Substitutions in a nanobody against a Flavobacterium terrae sorting domain protein

The target is the Por secretion system C-terminal sorting domain-containing protein from Flavobacterium terrae, possibly just one domain of it: MDTVTFSYNTLSTSQNQIAGLKLYPNPVKEVLHIESNNTSEKSIELFNVLGKSVYKGKTINNSVNLSNVNKGVYVVKITEEEKTVTRKIVIN

The starting binder is a 116-residue nanobody: EVKLVESGGGLVQPGGSLRLSCAASGSISGAVLMGWYRQTPGKQRDLVADIFISGKADYGDSVKGRFTISRDNTKNTVYLQMNSLKPEDTAVYYCYGLWLSEGDYWGQGTQVTVSS

The predicted pose of the binder on its target:
Amino acid sequence: MDTVTFSYNTLSTSQNQIAGLKLYPNPVKEVLHIESNNTSEKSIELFNVLGKSVYKGKTINNSVNLSNVNKGVYVVKITEEEKTVTRKIVIN
Amino acid sequence: EVKLVESGGGLVQPGGSLRLSCAASGSISGAVLMGWYRQTPGKQRDLVADIFISGKADYGDSVKGRFTISRDNTKNTVYLQMNSLKPEDTAVYYCYGLWLSEGDYWGQGTQVTVSS
């Protein structure tokens, strides 16, 4: 008795918990722009790949200045109105 | 391509416990970050917990003290131990993983229902 187990990924594209969220540029040199459909202030935290926090701040004019963060790949957590999303960015 | 497969969801009474598992396949390296989000109908996904490859974990405020995230890096598997479950924990739980070279991936979701 053969069982064919096939599941298609049905993950909803609405998994973006901050509507209209855009982070640019990526890669970024100094200033990361963080925009969404809501104009509320956003909290931003960057973590290196080991989970150490290397930057924490809030947006000013929809942006954060990352000029003091070393080049590399980072995990970014963005919080708006108690909703947090995770992204990958590259600083070069 | 990475695939994430969740298991362990189900129906449980308030105050009960469940343990979710999520195994990653198709990657030559471990995920930098693995974790769990949850979603109720008509709402966005909320972070439940995540854990870096180093073991550094973080939790959403509503689950601190009740849920514990852990990972087995040799199996590329993340676990969520859910204790003292409440009806408000009812949701579809999605596994999430982030790899440096492959990017991020989501599982299919597993339903957790907390109801008497």

Numbering runs sequentially along each chain, without an antibody numbering scheme. All structures and binding changes here are computed, not measured.

The site is a face of the target's beta strands and the neighbouring loops. At the start, binder Val32 in CDR1 and Leu98 and Leu100 in CDR3 cover target Val49, Val73 and Val75. In CDR2, binder Phe52 lies over target Phe47, Leu50, Gly51 and Val75, while binder Asp50 and Asp58 form salt bridges with target Lys77. Binder Tyr37 and Tyr96 meet target Thr86. Every substitution below is in the binder, and each variant is built on and compared with the current lead, the best design up to that point.

The first variant changes phenylalanine 52 to valine, leucine 98 to phenylalanine, leucine 100 to isoleucine and aspartate 104 to glutamate. Predicted binding is stronger, and it becomes the current lead. Where Leu98 reached only target Val75, the broader Phe98 ring also lies along Thr86, Arg87 and Lys88. The smaller Val52 keeps target Phe47 and Gly51 but gives up Leu50 and Val75. Ile100 retains the contacts with target Val49 and Val73 and the backbone hydrogen bond to Lys88, and Glu104 only grazes the target. The pose also shifts, so no single substitution can take the credit.

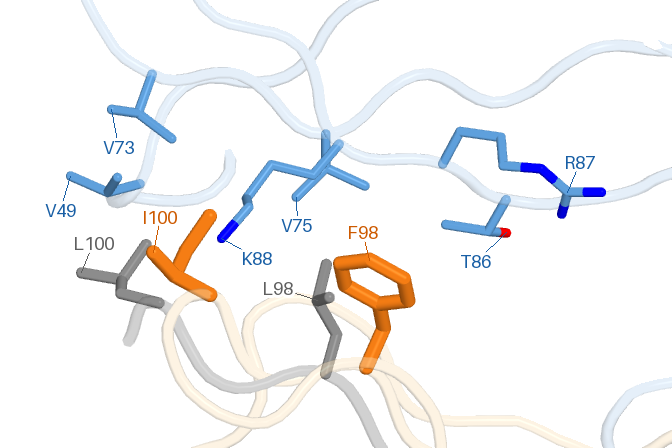
Leucine 100 to isoleucine and leucine 98 to phenylalanine by target Val49, Val73, Val75 and Thr86 to Lys88, with old side chains gray, new ones orange and target residues blue. The close-ups each come from a single predicted structure, whose polar contacts are dashed; a bond that most other predictions lack is treated as absent in the text.

Changing leucine 33 to isoleucine, tyrosine 96 to isoleucine and isoleucine 100 to leucine is predicted to be very damaging. In CDR1, residue 33 trades target Thr86 for Val75 while staying against Lys77. Tyr96 packed against and hydrogen bonded to target Thr86, whereas Ile96 finds no lasting partner. Leu100 actually touches more of the target, adding Tyr74, Val75 and Lys88 to its packing. The lost hold on Thr86 may outweigh that gain.

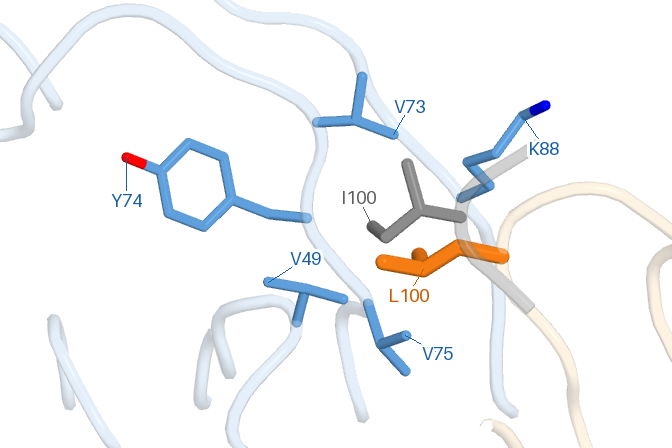
Isoleucine 100 to leucine beside target Val49, Val73, Tyr74, Val75 and Lys88.

Valine 32 to isoleucine, on its own, is expected to help, and this variant takes over as the current lead. Both side chains rest on target Val49 and Val75, so the extra carbon plausibly fills the same hydrophobic patch more snugly. Elsewhere, binder Gln44 gains a hydrogen bond to the backbone of target Asn16, and binder Ile53 loosens from target Leu50.

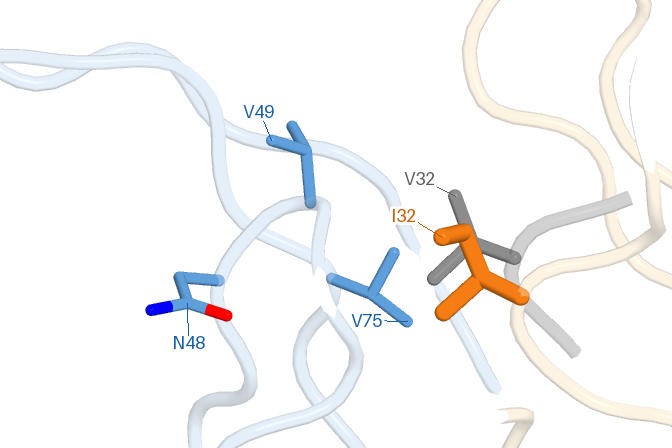
Valine 32 to isoleucine near target Asn48, Val49 and Val75.

With leucine 33 to glutamine, predicted binding is much weaker, and the nanobody can no longer be placed reliably on the target. Leu33 lay against target Lys77 and Thr86. Lysine has a long hydrocarbon stem and threonine a methyl group, so these polar residues offer a nonpolar surface that probably suits leucine better than an amide.

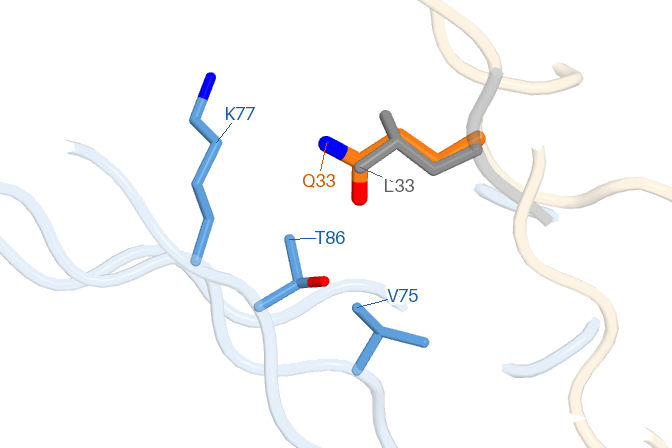
Leucine 33 to glutamine near target Val75, Lys77 and Thr86.

Next come valine 52 to phenylalanine, lysine 56 to asparagine and phenylalanine 98 to methionine. The combination is predicted to be very harmful and yields no dependable complex. In the current lead, binder Lys56 forms a salt bridge with target Glu45, which neutral asparagine cannot do. Methionine lacks the flat ring that spanned target Val75 to Lys88, and the restored Phe52 adds bulk beside target Phe47. Any of these could contribute.

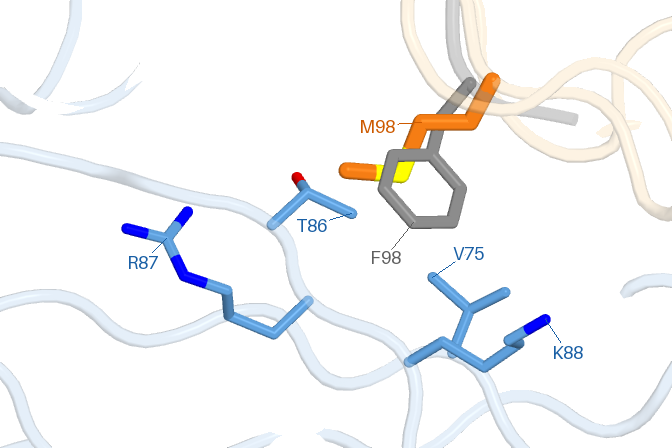
Phenylalanine 98 to methionine, laid onto the earlier design's pose, with target Val75, Thr86, Arg87 and Lys88.

Isoleucine 53 to threonine, lysine 56 to tyrosine and aspartate 58 to leucine, all in CDR2, are expected to hurt badly. The binding mode becomes uncertain. Ile53 only brushed target Leu50 and Gly51, but the other substitutions remove the charges that paired with target Glu45 and Lys77. Losing those salt bridges is the likelier cause.

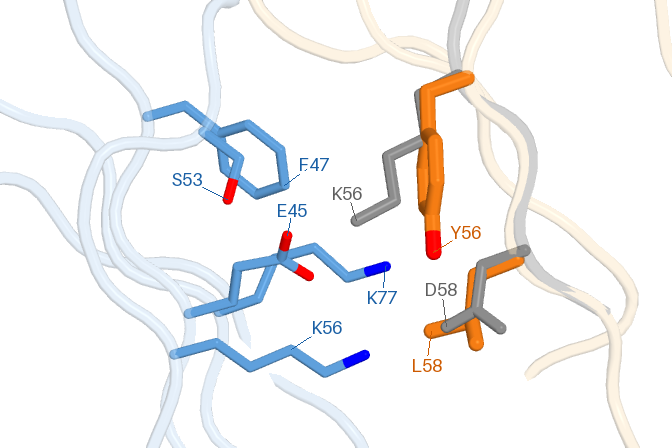
Lysine 56 to tyrosine and aspartate 58 to leucine, laid onto the earlier design's pose, near target Glu45, Phe47 and Lys77.

For isoleucine 53 to glutamate, tyrosine 96 to arginine and isoleucine 100 to leucine, predicted binding falls steeply, with no settled pose. Glu53 would bring a charge next to target Leu50, and Arg96 replaces the ring on target Thr86 with a flexible, charged chain. Leu100 is the mildest change chemically, but its share cannot be separated out.

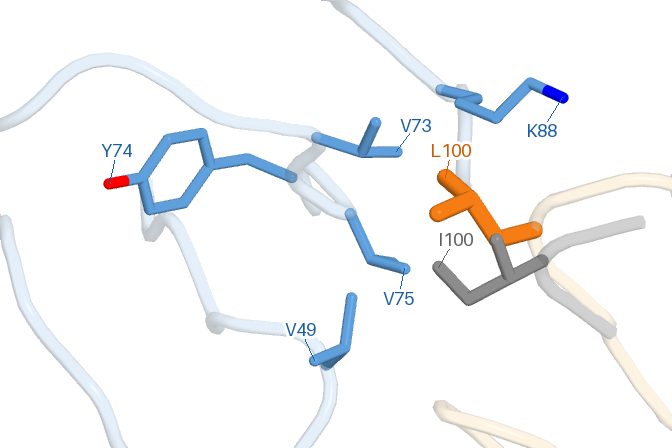
Isoleucine 100 to leucine, laid onto the earlier design's pose, beside target Val49, Val73, Val75 and Lys88.

Another variant takes serine 54 to glutamine, tyrosine 96 to glutamine and phenylalanine 98 to aspartate. It is predicted to be severely damaging, and its placement is unreliable. Little Ser54 sat against target Gly51 and hydrogen bonded to its backbone, where glutamine may be too long. Both rings over target Thr86 also disappear. Aspartate might seem a match for target Arg87 and Lys88, but it cannot replace the nonpolar packing that extended to Val75.

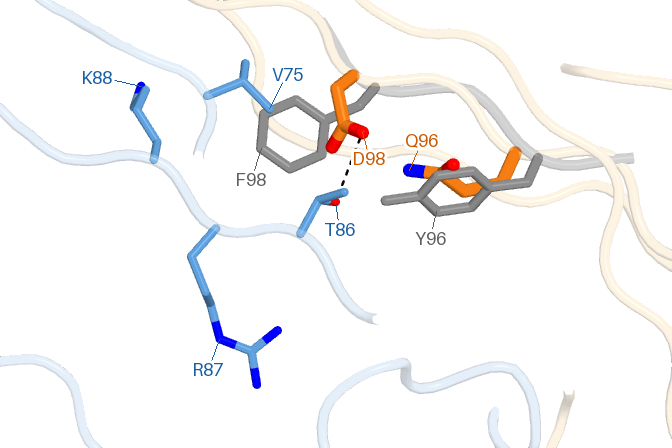
Phenylalanine 98 to aspartate and tyrosine 96 to glutamine near target Val75, Thr86, Arg87 and Lys88.

Phenylalanine 98 to proline alone makes predicted binding far weaker. No trustworthy complex emerges. Proline is too compact to cover target Val75, Thr86, Arg87 and Lys88 as the aromatic ring did, and it may also distort CDR3 by restricting the backbone.

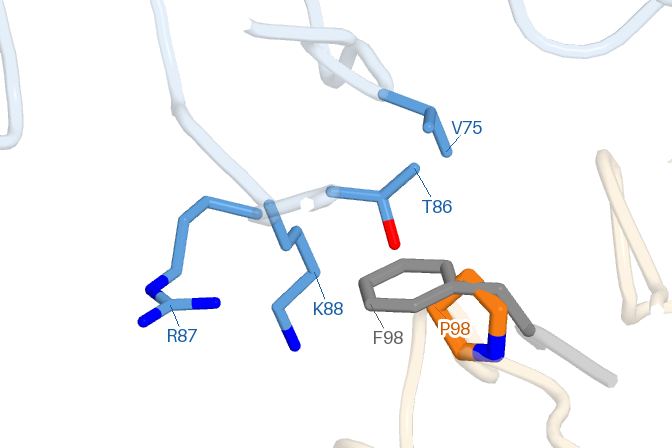
Phenylalanine 98 to proline facing target Val75, Thr86, Arg87 and Lys88.

Combining leucine 33 to asparagine, phenylalanine 98 to lysine and glutamate 104 to glutamine is expected to hurt greatly, leaving the pose in doubt. Position 33 again turns polar, and Lys98 would put a positive charge beside target Arg87 and Lys88 in place of the ring. Glu104 hardly reached target Thr86, so it probably matters least.

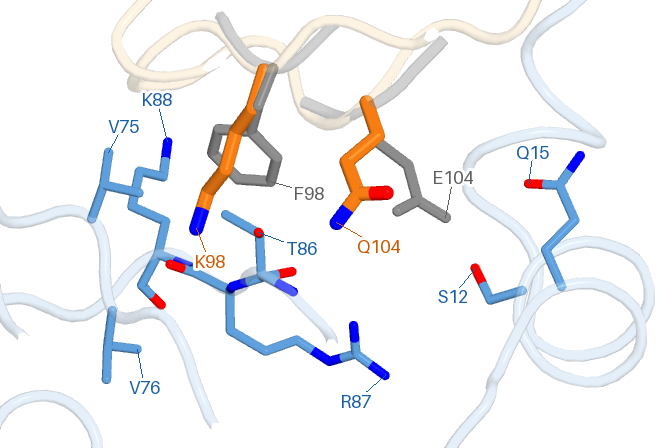
Phenylalanine 98 to lysine and glutamate 104 to glutamine, laid onto the earlier design's pose, near target Gln15, Val75, Thr86, Arg87 and Lys88.

Phenylalanine 98 to leucine restores the starting residue and is predicted to be very harmful. No convincing pose is found, even though leucine is hydrophobic and sat on target Val75 in the starting design. In this background, the interface seems to depend on the ring's longer reach toward target Thr86, Arg87 and Lys88.

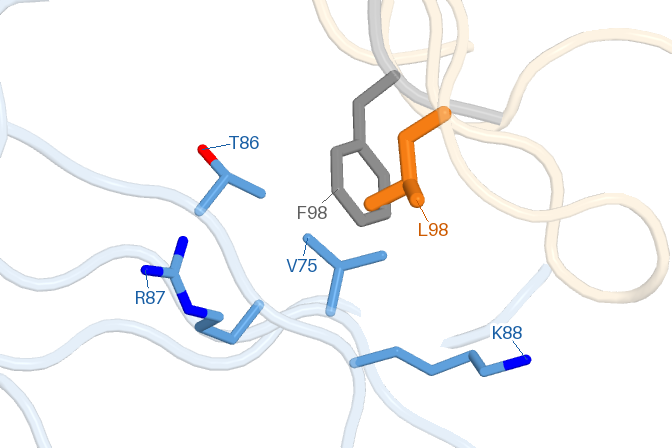
Phenylalanine 98 to leucine beside target Val75, Thr86, Arg87 and Lys88.

With serine 54 to threonine, aspartate 58 to glutamate and isoleucine 100 to tyrosine, predicted binding is much weaker and the complex is poorly defined. The first two keep their chemistry but add size at the contacts with target Gly51 and Lys77. Tyrosine is considerably bulkier than the isoleucine on target Val49 and Val73, and could disturb the backbone hydrogen bond to Lys88. Crowding is a reasonable guess, though its location is unclear.

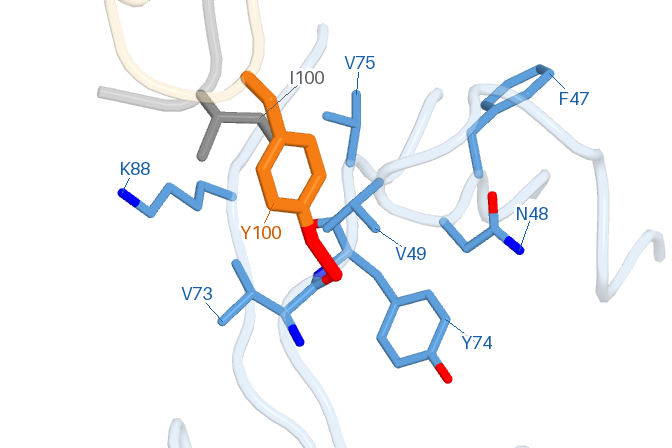
Isoleucine 100 to tyrosine among target Phe47, Val49, Val73, Val75 and Lys88.

Isoleucine 32 to proline, isoleucine 53 to methionine and lysine 56 to asparagine together are predicted to be highly damaging. The nanobody has no clear position on the target. Proline shortens the side chain covering target Val49 and Val75 and may reshape CDR1, while Asn56 forfeits the salt bridge to target Glu45. Met53 alters only a marginal contact.

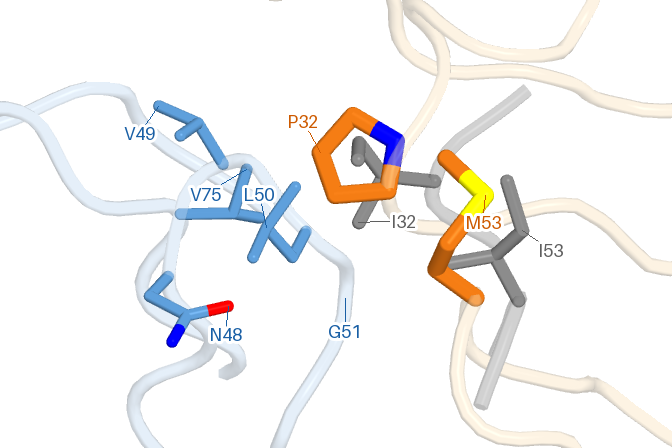
Isoleucine 32 to proline and isoleucine 53 to methionine near target Val49, Leu50, Gly51 and Val75.

The next variant has isoleucine 32 to serine, leucine 33 to asparagine, lysine 56 to aspartate and tyrosine 105 to glutamine. Predicted binding drops sharply, again without a credible pose. The CDR1 residues that packed against target Val49, Val75, Lys77 and Thr86 become small and polar, and Asp56 would face target Glu45 with the same charge. Tyr105 had no persistent contact to lose.

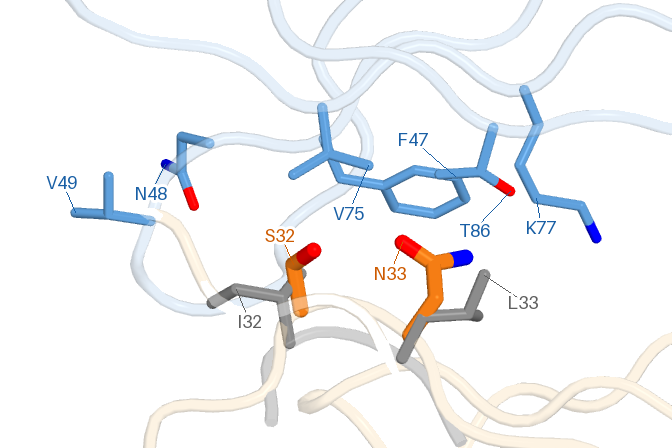
Isoleucine 32 to serine and leucine 33 to asparagine, laid onto the earlier design's pose, near target Val49, Val75, Lys77 and Thr86.

Glycine 30 to serine, alanine 57 to proline and serine 101 to aspartate are predicted to be advantageous, and all are carried into the new current lead. None touches the target consistently, before or after, so direct contacts do not explain the gain. Replacing a glycine and adding a proline might stiffen the loops. Elsewhere, binder Ile53 settles onto target Leu50, binder Leu33 leaves target Thr86, and binder Lys56 is no longer close to the like charge of the target's own Lys56.

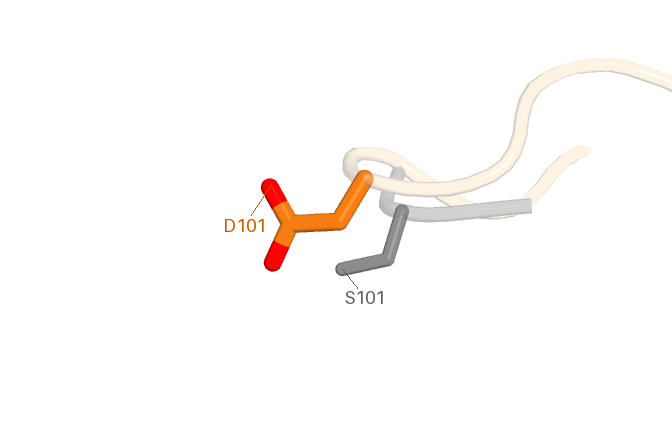
Serine 101 to aspartate, with no target residue close enough to be drawn.

Changing isoleucine 53 to threonine, tyrosine 96 to asparagine, isoleucine 100 to valine and tyrosine 105 to lysine is expected to hurt substantially. The pose cannot be trusted. In the current lead all of these residues pack against the target: Ile53 on Leu50, Tyr96 on Thr86, Ile100 on Val49, Val73 and Lys88, and Tyr105 on Asn9. Each replacement is smaller or more polar, so the loss may be spread among them.

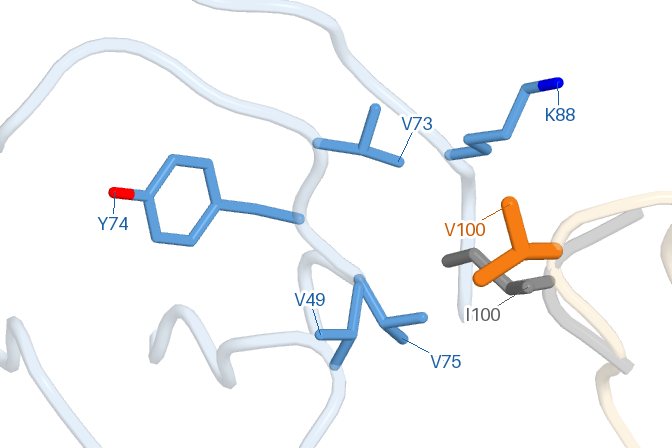
Isoleucine 100 to valine beside target Val49, Val73, Val75 and Lys88.

Lysine 56 to leucine, by itself, is predicted to be very damaging and leaves no well-defined complex. Leucine cannot form the salt bridge to target Glu45. Asparagine, tyrosine and aspartate at this position all came with other substitutions, so this is the clearest sign that the positive charge matters.

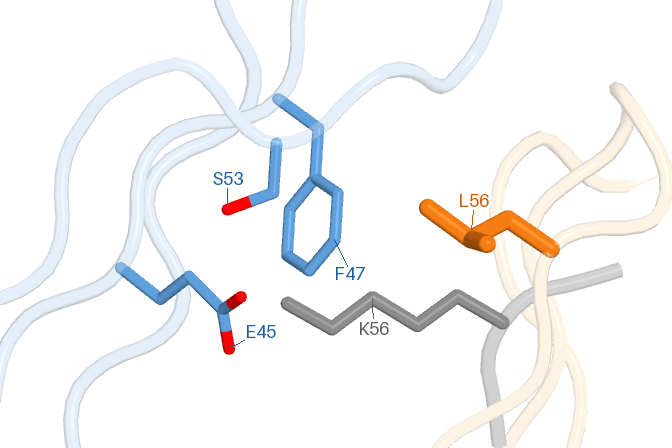
Lysine 56 to leucine near target Glu45, Phe47 and Ser53.

After tyrosine 96 to threonine, predicted binding is far weaker. The ring rested on target Thr86, whereas the short threonine makes no stable contact. The salt bridge from binder Lys56 to target Glu45 is lost too, which suggests that Tyr96 helps seat the whole nanobody.

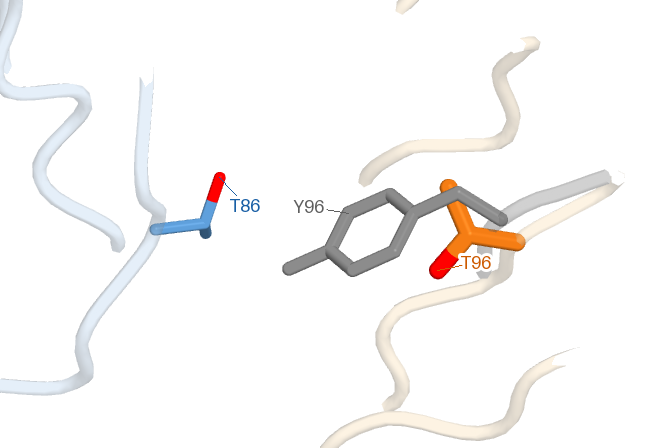
Tyrosine 96 to threonine beside target Thr86.

Phenylalanine 98 to leucine, now in the lead carrying Ser30, Pro57 and Asp101, is again predicted to be very harmful. This time there is a pose to inspect: Leu98 keeps target Val75 but misses Thr86, Arg87 and Lys88. Binder Tyr37 picks up target Gln17 but loses its hydrogen bond to the Thr84 backbone, and binder Leu33 and Arg45 come away from target Lys77 and Gln15, respectively. The ring appears to support contacts well beyond its own.

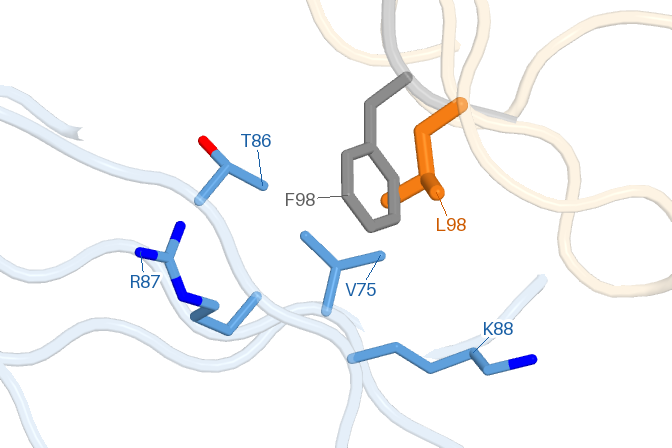
Phenylalanine 98 to leucine against target Val75, Thr86, Arg87 and Lys88.

The best design overall is therefore the current lead, which differs from the start by Ser30, Ile32, Val52, Pro57, Phe98, Ile100, Asp101 and Glu104. Its modelled interface is confident, and its predicted binding is far stronger than the starting design's.

Its sequence is: EVKLVESGGGLVQPGGSLRLSCAASGSISSAILMGWYRQTPGKQRDLVADIVISGKPDYGDSVKGRFTISRDNTKNTVYLQMNSLKPEDTAVYYCYGFWIDEGEYWGQGTQVTVSS

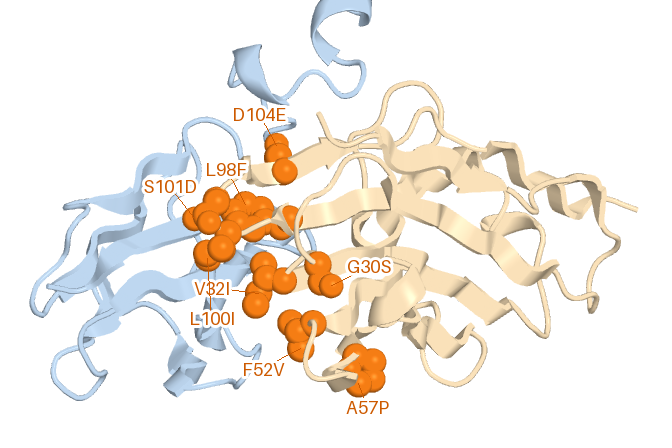
The whole final complex, with the target pale blue, the binder pale orange and the side chains that differ from the start as orange spheres.

For this target, the predictions favor a hydrophobic centre with matched charges beside it. Single substitutions give the firmest support to binder Phe98 stretching from target Val75 to Lys88, Tyr96 on target Thr86, Ile32 on target Val49 and Val75, nonpolar Leu33 against target Lys77, and positive Lys56 opposite target Glu45. With less direct evidence, they favor a mid-sized aliphatic residue at binder position 100 over target Val49 and Val73, Val52 on target Phe47, a small Ser54 at the backbone of target Gly51, and Asp50 and Asp58 paired with target Lys77. Framework residues complete the modelled interface, including binder Tyr37 at target Thr84 and binder Asp46 at target Lys83. The predictions argue against giving up the rings at 96 or 98, even for another hydrophobic side chain, making 32 or 33 polar, or removing the charge at 56.